# Minibinder design review: archaeal dUTP pyrophosphatase

The target is an archaeal dUTP pyrophosphatase: MTINKTQLKERIKEDDLINNFIDLENQLQPAGFDVTAAEVHRFEEAGQLDFSNSEREIPDTEEVKPVKKDEEDDYGWWNLEPGAYKVVMNERVDIPENFIGVAHPRSSLLRMGCTIGNALWEPGYTGPGEFVLIVQNPEGVEIKENARVNQLTFEEIDETEGYDGVYHEG

The starting minibinder: SEDEALKRRYRAFIVRAAEEFDGDMIYVSRAAWRWADENKLIKTREGRRLLKEVIEEVRAEVERARQ

The predicted pose of the binder on its target:
């Protein structure tokens, strides 16, 4: 069952579900949490993927630096041409063994001809999140540093083996 | 105590980051969480709790210095 705003706020405060947010009240939604863009990266090479991951090669990326519109601004903008970009979020998640995360692009991005590619956010995952911004609008998009871009929701499941398989035979 | 030692370690990093980023606590906090993760300091609830405490202490100090 997807947890609501009250449960989410409790999990953030009591269980460290999400940390390093900018403004808790602005980022909390009725059934989710809006995470923010800290870095945007361009893919620089092809990747390679096989069944066993023994031949898997994750492509390198290069950071796109934001550009301030005025020198006195605290934060800049990414001016993105069409394409796929890796986004690193500000926030850290610590997902318990009895939860998964399911995320959705903010509707604003959809209305700008962009979307967000998410993997399943697995039980036991800890760390800053990464996801893909897909800019399909032929005119591109401008995204400001720390813009809210992706809404994380969390669904309770029966407890299972964690993200990296840390359950060891005992 | 181990808690006091960890708080001192956090503070040494975070104060230095605050100087580097001219008190921009969004950048400071981002750097602190990434550094702590890389050094395996936040695998426990207590490690995360202490990190949050020190970040907020330094944030308050930065705000006072700007008044």
């Amino acid at each position: 069952m997807t947890i609501n705003k009250t449960q989410l706020k409790e999990r953030i405060k009591e269980d460290d579900l999400i940390n390093n947010f900018i403004d808790l009240e602005n980022q909390l939604q009725p059934a989710g949490f809006d995470v923010t863009a800290a870095e945007v990266h361009r893919f620089e090479e092809a990747g390679q993927l096989d069944f066993s991951n023994s031949e898997r090669e994750i492509p390198d990326t290069e950071e796109v630096k934001p550009v301030k519109k005025d020198e006195e601004d605290d934060y800049g903008w990414w001016n993105l041409e069409p394409g796929a970009y890796k986004v690193v979020m500000n926030e850290r998640v610590d997902i318990p063994e009895n939860f998964i995360g399911v995320a959705h692009p903010r509707s604003s991005l959809l209305r700008m001809g962009c979307t967000i590619g998410n993997a399943l956010w697995e039980p036991g995952y800890t760390g800053p999140g990464e996801f893909v911004l897909i800019v399909q609008n032929p005119e591109g998009v401008e995204i400001k540093e720390n813009a809210r871009v992706n809404q994380l929701t969390f669904e309770e499941i029966d407890e299972t083996e964690g993200y990296d398989g840390v359950y060891h035979e005992g | 105590s181990e808690d006091e030692a960890l708080k001192r370690r956090y503070r040494a990093f975070i104060v230095r980051a605050a100087e580097e980023f001219d008190g921009d606590m969004i950048y400071v906090s981002r750097a602190a969480w990434r550094w702590a993760d890389e050094n395996k300091l936040i695998k426990t609830r207590e490690g995360r709790r202490l990190l949050k405490e020190v970040i907020e202490e330094v944030r308050a100090e930065v705000e006072r210095a700007r008044q």

All structures and binding effects described here are computed, not measured.

## Step 1: R48Q

Arg48, in binder helix 3, packs against the target's Asp16 and forms a salt bridge with it. Swap in R48Q and the binder ends up weaker in the prediction. Glutamine only grazes target Asn19, Asp94 and Thr126, and neighboring contacts fall away. This acidic patch probably needs the positive charge.

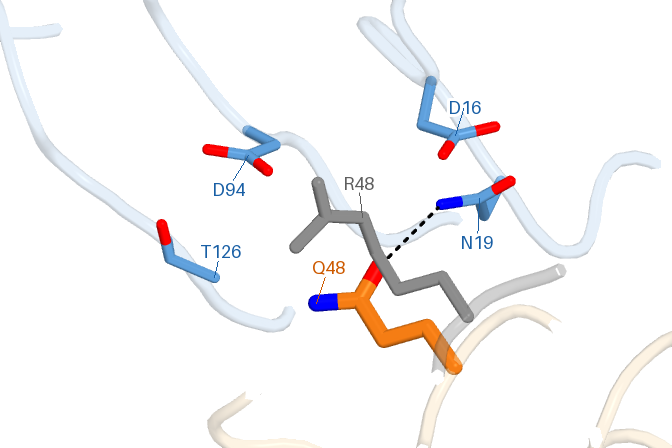
R48Q near Asp16, Asn19, Asp94 and Thr126, with the old side chain gray, the new one orange and target residues blue. In every panel, a dashed line is a polar contact in that particular model; a bond that most other predictions lack is treated as absent in the text.

## Step 2: R45K

Arg45, also in helix 3, pairs with the target's Asp15. The modeled complex suggests that R45K leaves binding about the same as the parent's. Lysine hydrogen-bonds to the backbone of target Glu14 instead, apparently an even trade. The starting design remains the parent.

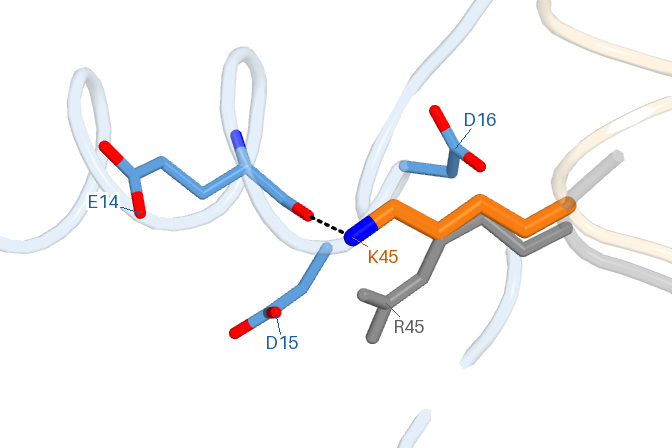
R45K beside target Glu14, Asp15 and Asp16.

## Step 3: Y27Q/R45Y

Tyr27, in helix 2, packs on target Tyr75 and hydrogen-bonds to Glu145, while Arg45 pairs with Asp15. Against the parent, Y27Q/R45Y loses heavily on predicted affinity. Both new side chains barely reach the target, and binder Arg30 gives up its hydrogen bonds. Lost aromatic packing, lost charge or both could be responsible.

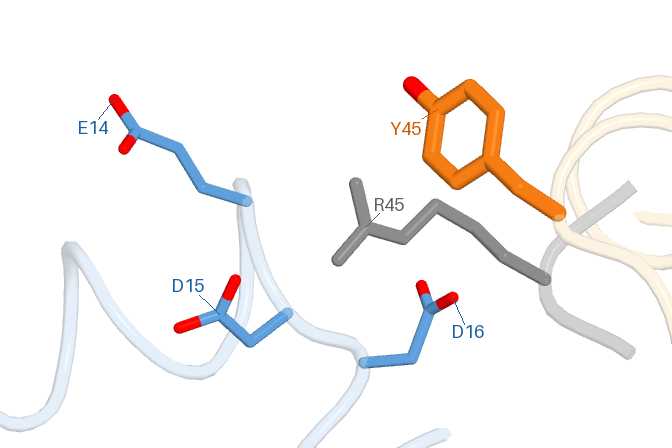
R45Y beside target Glu14, Asp15 and Asp16.

## Step 4: R8A

Arg8, in helix 1, has no lasting contact with the target. Judged against the parent, the R8A variant's predicted hold is neither firmer nor looser. Alanine makes no contact either, consistent with a position outside the interface.

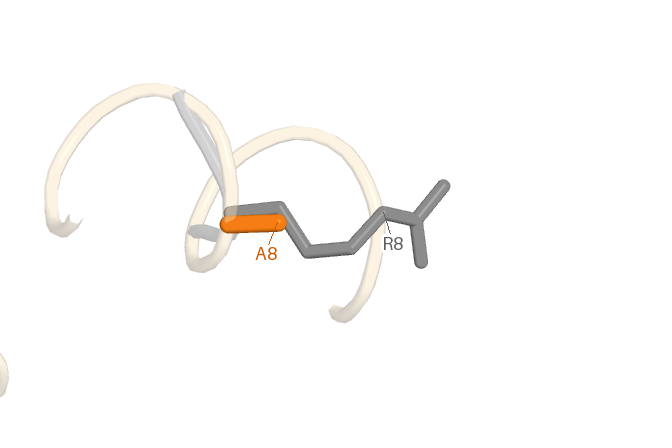
R8A, with no target residue close enough to draw.

## Step 5: S29L

Ser29, in helix 2, hydrogen-bonds to the target's Asn20. For S29L, the computed affinity declines sharply. Leucine packs on Asn20 but cannot hydrogen-bond through its side chain, and binder Arg48 loses its salt bridge. The site seems to suit a small polar group.

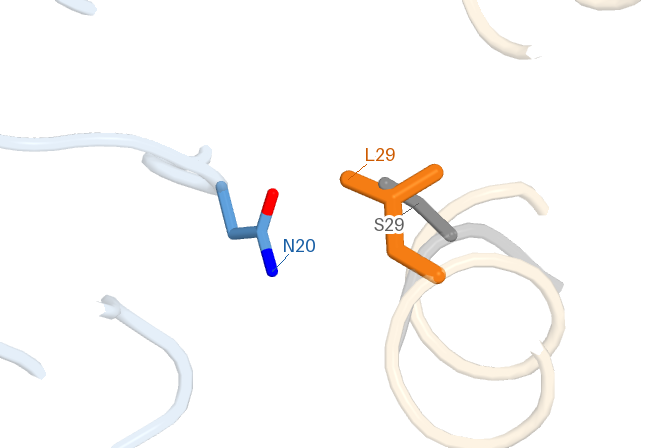
S29L beside target Asn20.

## Step 6: K43R/R45K

Lys43, in a binder loop, has no stable target contact, and Arg45 pairs with target Asp15. For K43R/R45K, predicted affinity stays level with the parent's. Arg43 finds no partner, and Lys45 again reaches the target's Glu14 backbone. Both changes preserve charge, which may explain the tolerance. Neither is carried forward here.

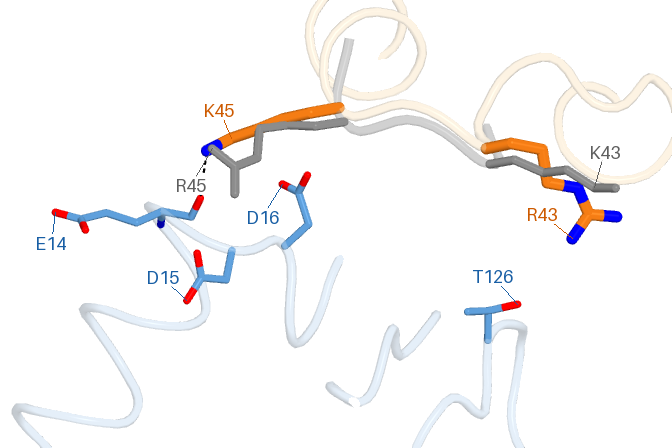
K43R/R45K near target Glu14, Asp15, Asp16 and Thr126.

## Step 7: D24S/K52Q

Asp24, in the loop before helix 2, packs against and hydrogen-bonds to target Tyr75. Lys52, in helix 3, pairs with target Asp16 and rests on Asn19. Swap in D24S/K52Q and the binder is expected to be far weaker. Serine only brushes Tyr75, and glutamine only brushes Asn19. Binder Arg48 also loses Asp16, and Arg45 pairing with it apparently fails to compensate.

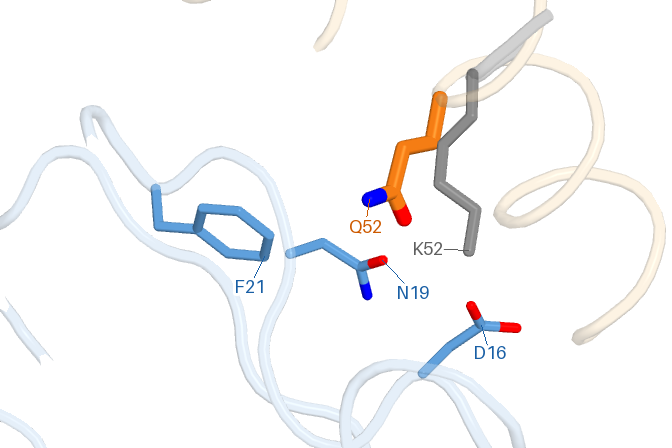
K52Q near target Asp16, Asn19 and Phe21.

## Step 8: I26D/R45H

Ile26, in helix 2, packs on the target's Ile22, and Arg45 pairs with Asp15. The model suggests that I26D/R45H greatly loosens binding. No reliable bound arrangement emerges, so there are no contacts to interpret. Placing a charge against a hydrophobic residue is a plausible cause, though histidine also removes most of the positive charge at position 45.

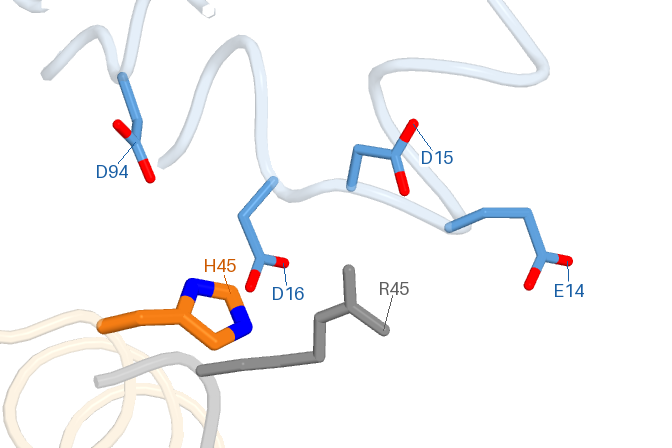
R45H near target Glu14, Asp15, Asp16 and Asp94.

## Step 9: W33F/K52R

Trp33, in helix 2, lies against target Asn19, Asn20 and Arg92, while Lys52 contacts Asp16 and Asn19. Against the parent, W33F/K52R loses by a wide margin on predicted affinity. Phenylalanine keeps the same partners, and arginine keeps the salt bridge while adding a hydrogen bond to Asn19. The contacts do not explain the loss, and neither change can be singled out.

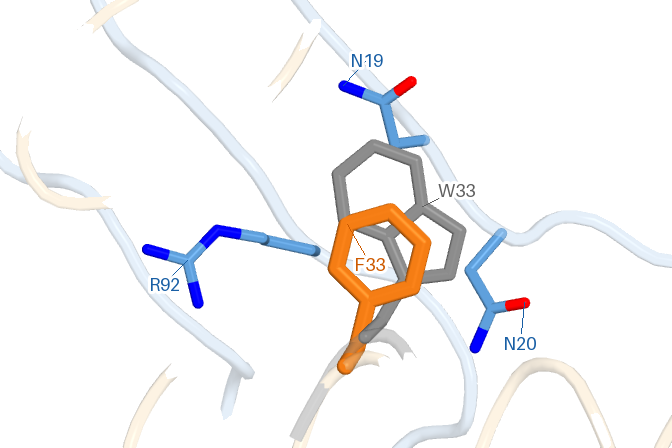
W33F beside target Asn19, Asn20 and Arg92.

## Step 10: K52Q

This step changes only Lys52, the partner of target Asp16 and Asn19. The K52Q variant's modeled hold is much looser than the parent's. Glutamine skims Asn19 and Asn20 with no salt bridge, so the charge probably matters. This change alone could account for the loss in step 7, leaving the effect of D24S unknown.

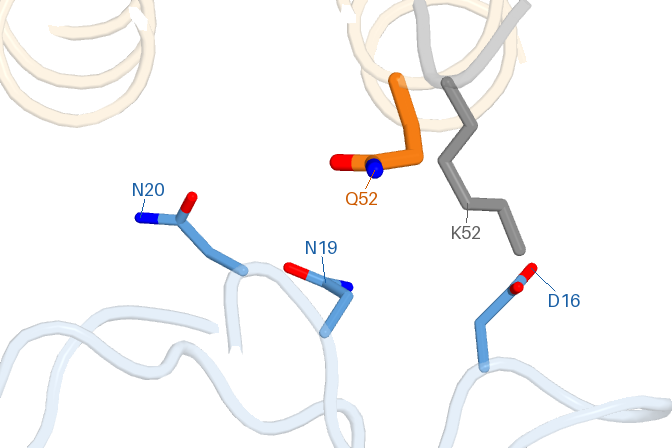
K52Q near target Asp16, Asn19 and Asn20.

## Step 11: D24E/R30K

Asp24 contacts target Tyr75. Arg30, in helix 2, packs on target Ala38 and hydrogen-bonds to Asn90 and Asn146. For D24E/R30K, predicted affinity declines steeply. The model cannot place the binder with confidence. Both charges are preserved, so side-chain length or hydrogen-bond geometry may matter at either position.

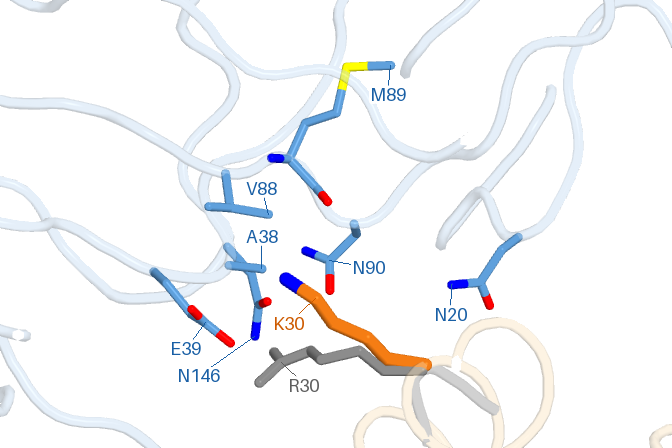
R30K near target Ala38, Asn90 and Asn146, with the variant overlaid on the parent's pose.

## Step 12: D24V

Only Asp24 changes, the loop residue that packs on and hydrogen-bonds to target Tyr75. For D24V, predicted affinity rises relative to the parent. Valine packs on both Asp74 and Tyr75. Binder Ile26 gains packing on Tyr75 and Asn146, and Tyr27 on Glu145. Removing a negative charge near Asp74 and offering a compact hydrophobic surface probably lets this end settle closer. D24V becomes the parent.

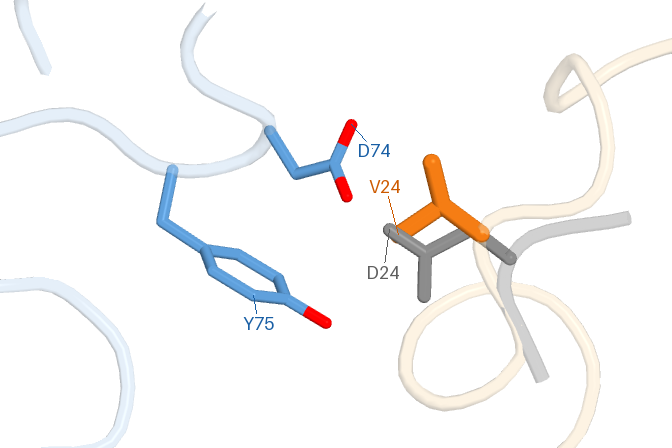
D24V beside target Asp74 and Tyr75.

## Step 13: V24F/R30N

Val24 packs on target Asp74 and Tyr75, and Arg30 now contacts Ala38 and Asn90. Swap in V24F/R30N and the predicted binding ends up weaker. Asn30 hydrogen-bonds to target Asn20 and Asn90, but Phe24 retains only Asp74, and binder Ile26 also loses Tyr75. The ring may be too bulky, although its effect is not isolated.

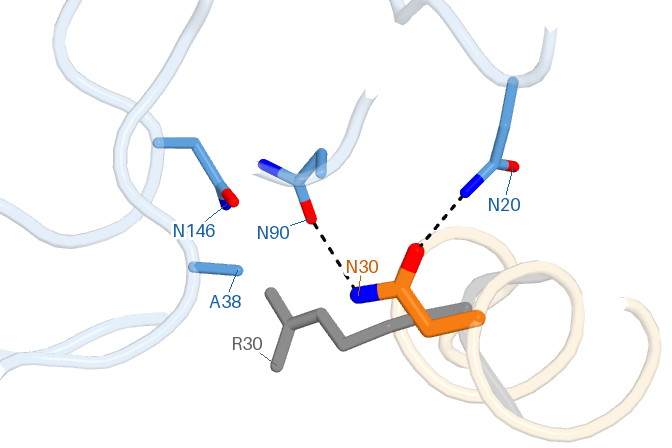
R30N near target Asn20, Ala38, Asn90 and Asn146.

## Step 14: R30V

Arg30 packs on target Ala38 and hydrogen-bonds to Asn90. The modeled complex suggests that R30V loosens binding considerably. The binder shifts, with Val30 moving onto target Ile22 and Val24 leaving Asp74 and Tyr75. A hydrogen bond from position 30 to Asn90 may help keep helix 2 in register.

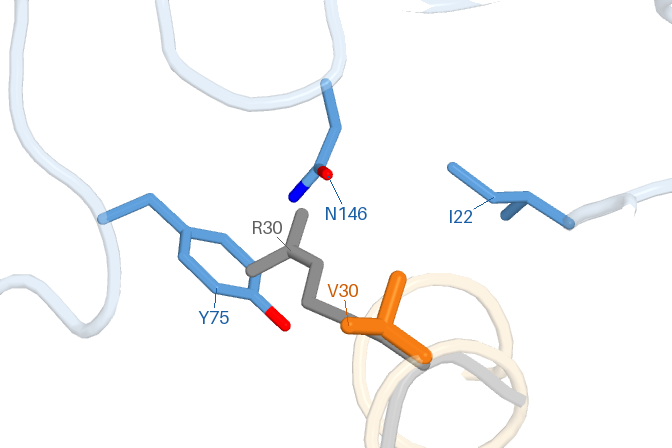
R30V near target Ile22, Tyr75 and Asn146, with the parent overlaid on the new pose.

## Step 15: Y27V

In this parent, Tyr27 packs on target Tyr75 and Glu145 and hydrogen-bonds to Glu145 and the Asp74 backbone. Against the parent, Y27V loses substantially on computed affinity. Valine makes no steady contact, and binder Val24 loses Asp74. Together with the glutamine in step 3, this suggests a need for tyrosine's reach, ring and hydroxyl.

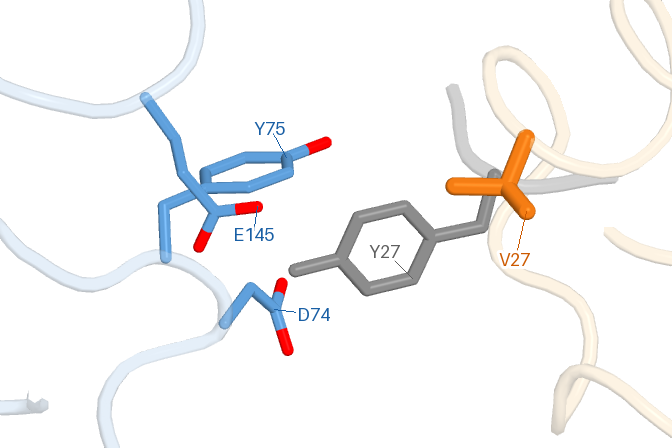
Y27V near target Asp74, Tyr75 and Glu145.

## Step 16: R48A

Arg48 still packs against and pairs with target Asp16. Judged against the parent, the R48A variant's predicted hold is looser. Alanine scarcely reaches Asp16, and binder Lys52 loses a hydrogen bond to Asn19. As with glutamine, the missing salt bridge is the likely cost.

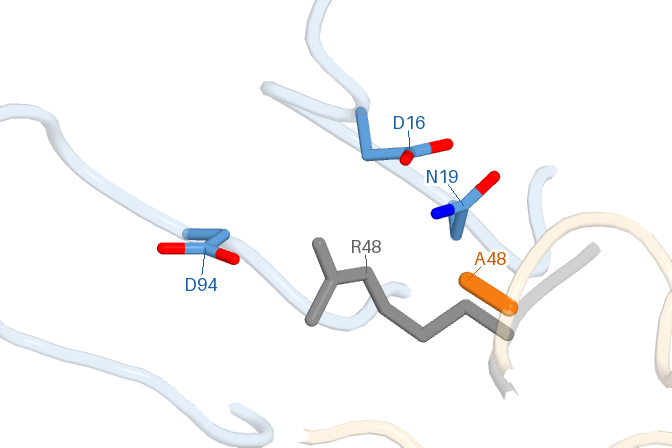
R48A near target Asp16, Asn19 and Asp94.

## Step 17: I42M

Ile42, in the loop between helices 2 and 3, packs on the target's Arg92. For I42M, the expected affinity declines markedly. Methionine holds no stable contact, and binder Arg48 loses Asp16. The stiffer, branched isoleucine may brace the loop and so position helix 3.

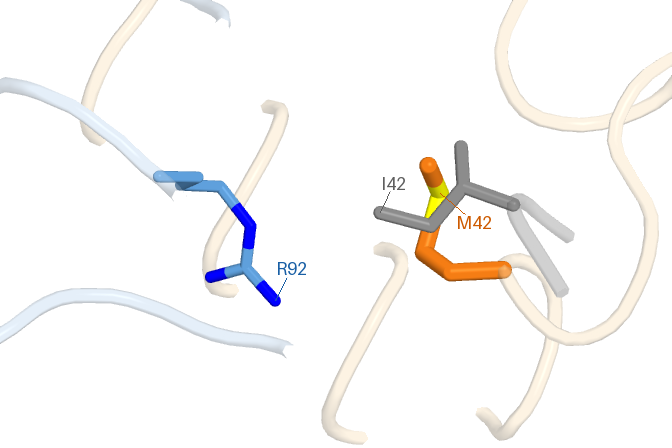
I42M near target Arg92.

## Step 18: R30T/R45K

Arg30 contacts target Ala38 and Asn90, and in this parent Arg45 hydrogen-bonds to the Glu14 backbone. For R30T/R45K, predicted affinity rises. Thr30 hydrogen-bonds to target Asn20 and Asn90, Lys45 keeps the backbone bond, and binder Ile26 moves from Asn146 to Asn90. Threonine resembles valine in shape, so its hydroxyl may be what suits these amides. R45K was neutral earlier, which points toward R30T, but neither is tested alone on this parent. Both are carried forward.

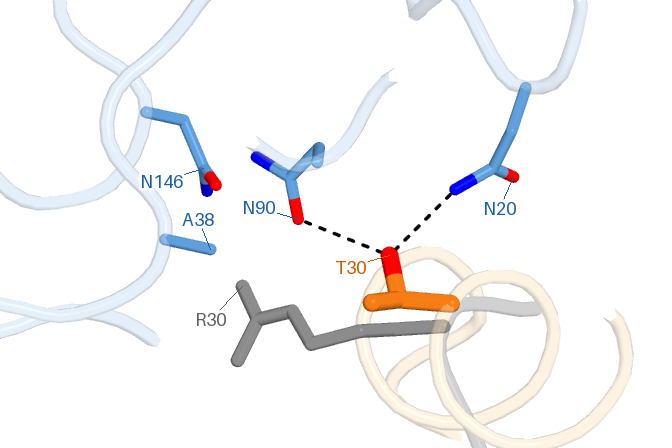
R30T near target Asn20, Ala38, Asn90 and Asn146.

## Step 19: S29T/K52E

Ser29 hydrogen-bonds to target Asn20, and Lys52 pairs with Asp16. Swap in S29T/K52E and the binder is predicted to be far weaker, with no dependable bound structure. Glutamate would likely repel Asp16, in keeping with the K52Q result, though threonine's extra methyl could also crowd Asn20.

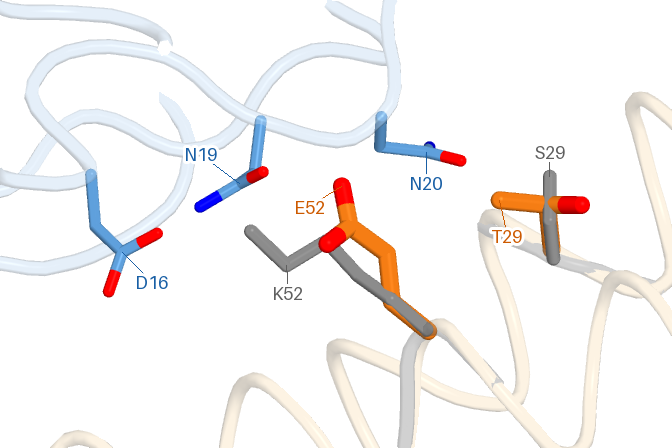
S29T/K52E near target Asp16, Asn19 and Asn20, with the variant overlaid on the parent's pose.

## The resulting design: D24V/R30T/R45K

The best design comes from step 18. It has a confidently modeled interface and is predicted to bind far better than the starting design.

Its sequence: SEDEALKRRYRAFIVRAAEEFDGVMIYVSTAAWRWADENKLIKTKEGRRLLKEVIEEVRAEVERARQ

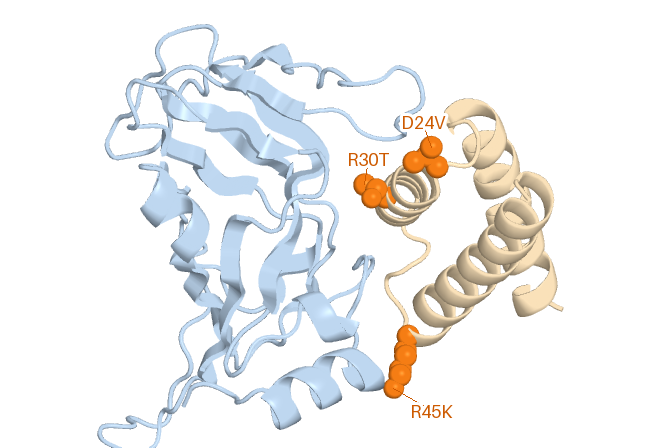
The whole complex, with the target pale blue, the binder pale orange and the D24V/R30T/R45K side chains as orange spheres.

## What this target wants

Around the target's Asp74, Tyr75 and Glu145, the predictions favor a compact hydrophobic residue at binder position 24 and tyrosine at 27, with Ile26 packing on nearby Ile22, Tyr75 and Asn90. At the target's Asn20 and Asn90, they favor small hydrogen-bonding side chains, namely Ser29 and Thr30. Binder Trp33, Asp37 and Ile42 gather around target Arg92. Salt bridges from binder Arg34 to Glu39 and from Arg66 to Asp74 also appear, though these positions and Asp37 are untested.

Facing target Asp16, the predictions favor positive charge, supplied by Arg48 and Lys52. Position 45 accepts arginine or lysine, and the changes tried at 8 and 43 matter little.

The predictions argue against removing the charge at 48 or 52, putting leucine at 29 or valine at 30, shrinking Tyr27, or replacing Ile42 with methionine. Aspartate at 26 and phenylalanine at 24 or 33 are also suspect, but each is seen only alongside another change.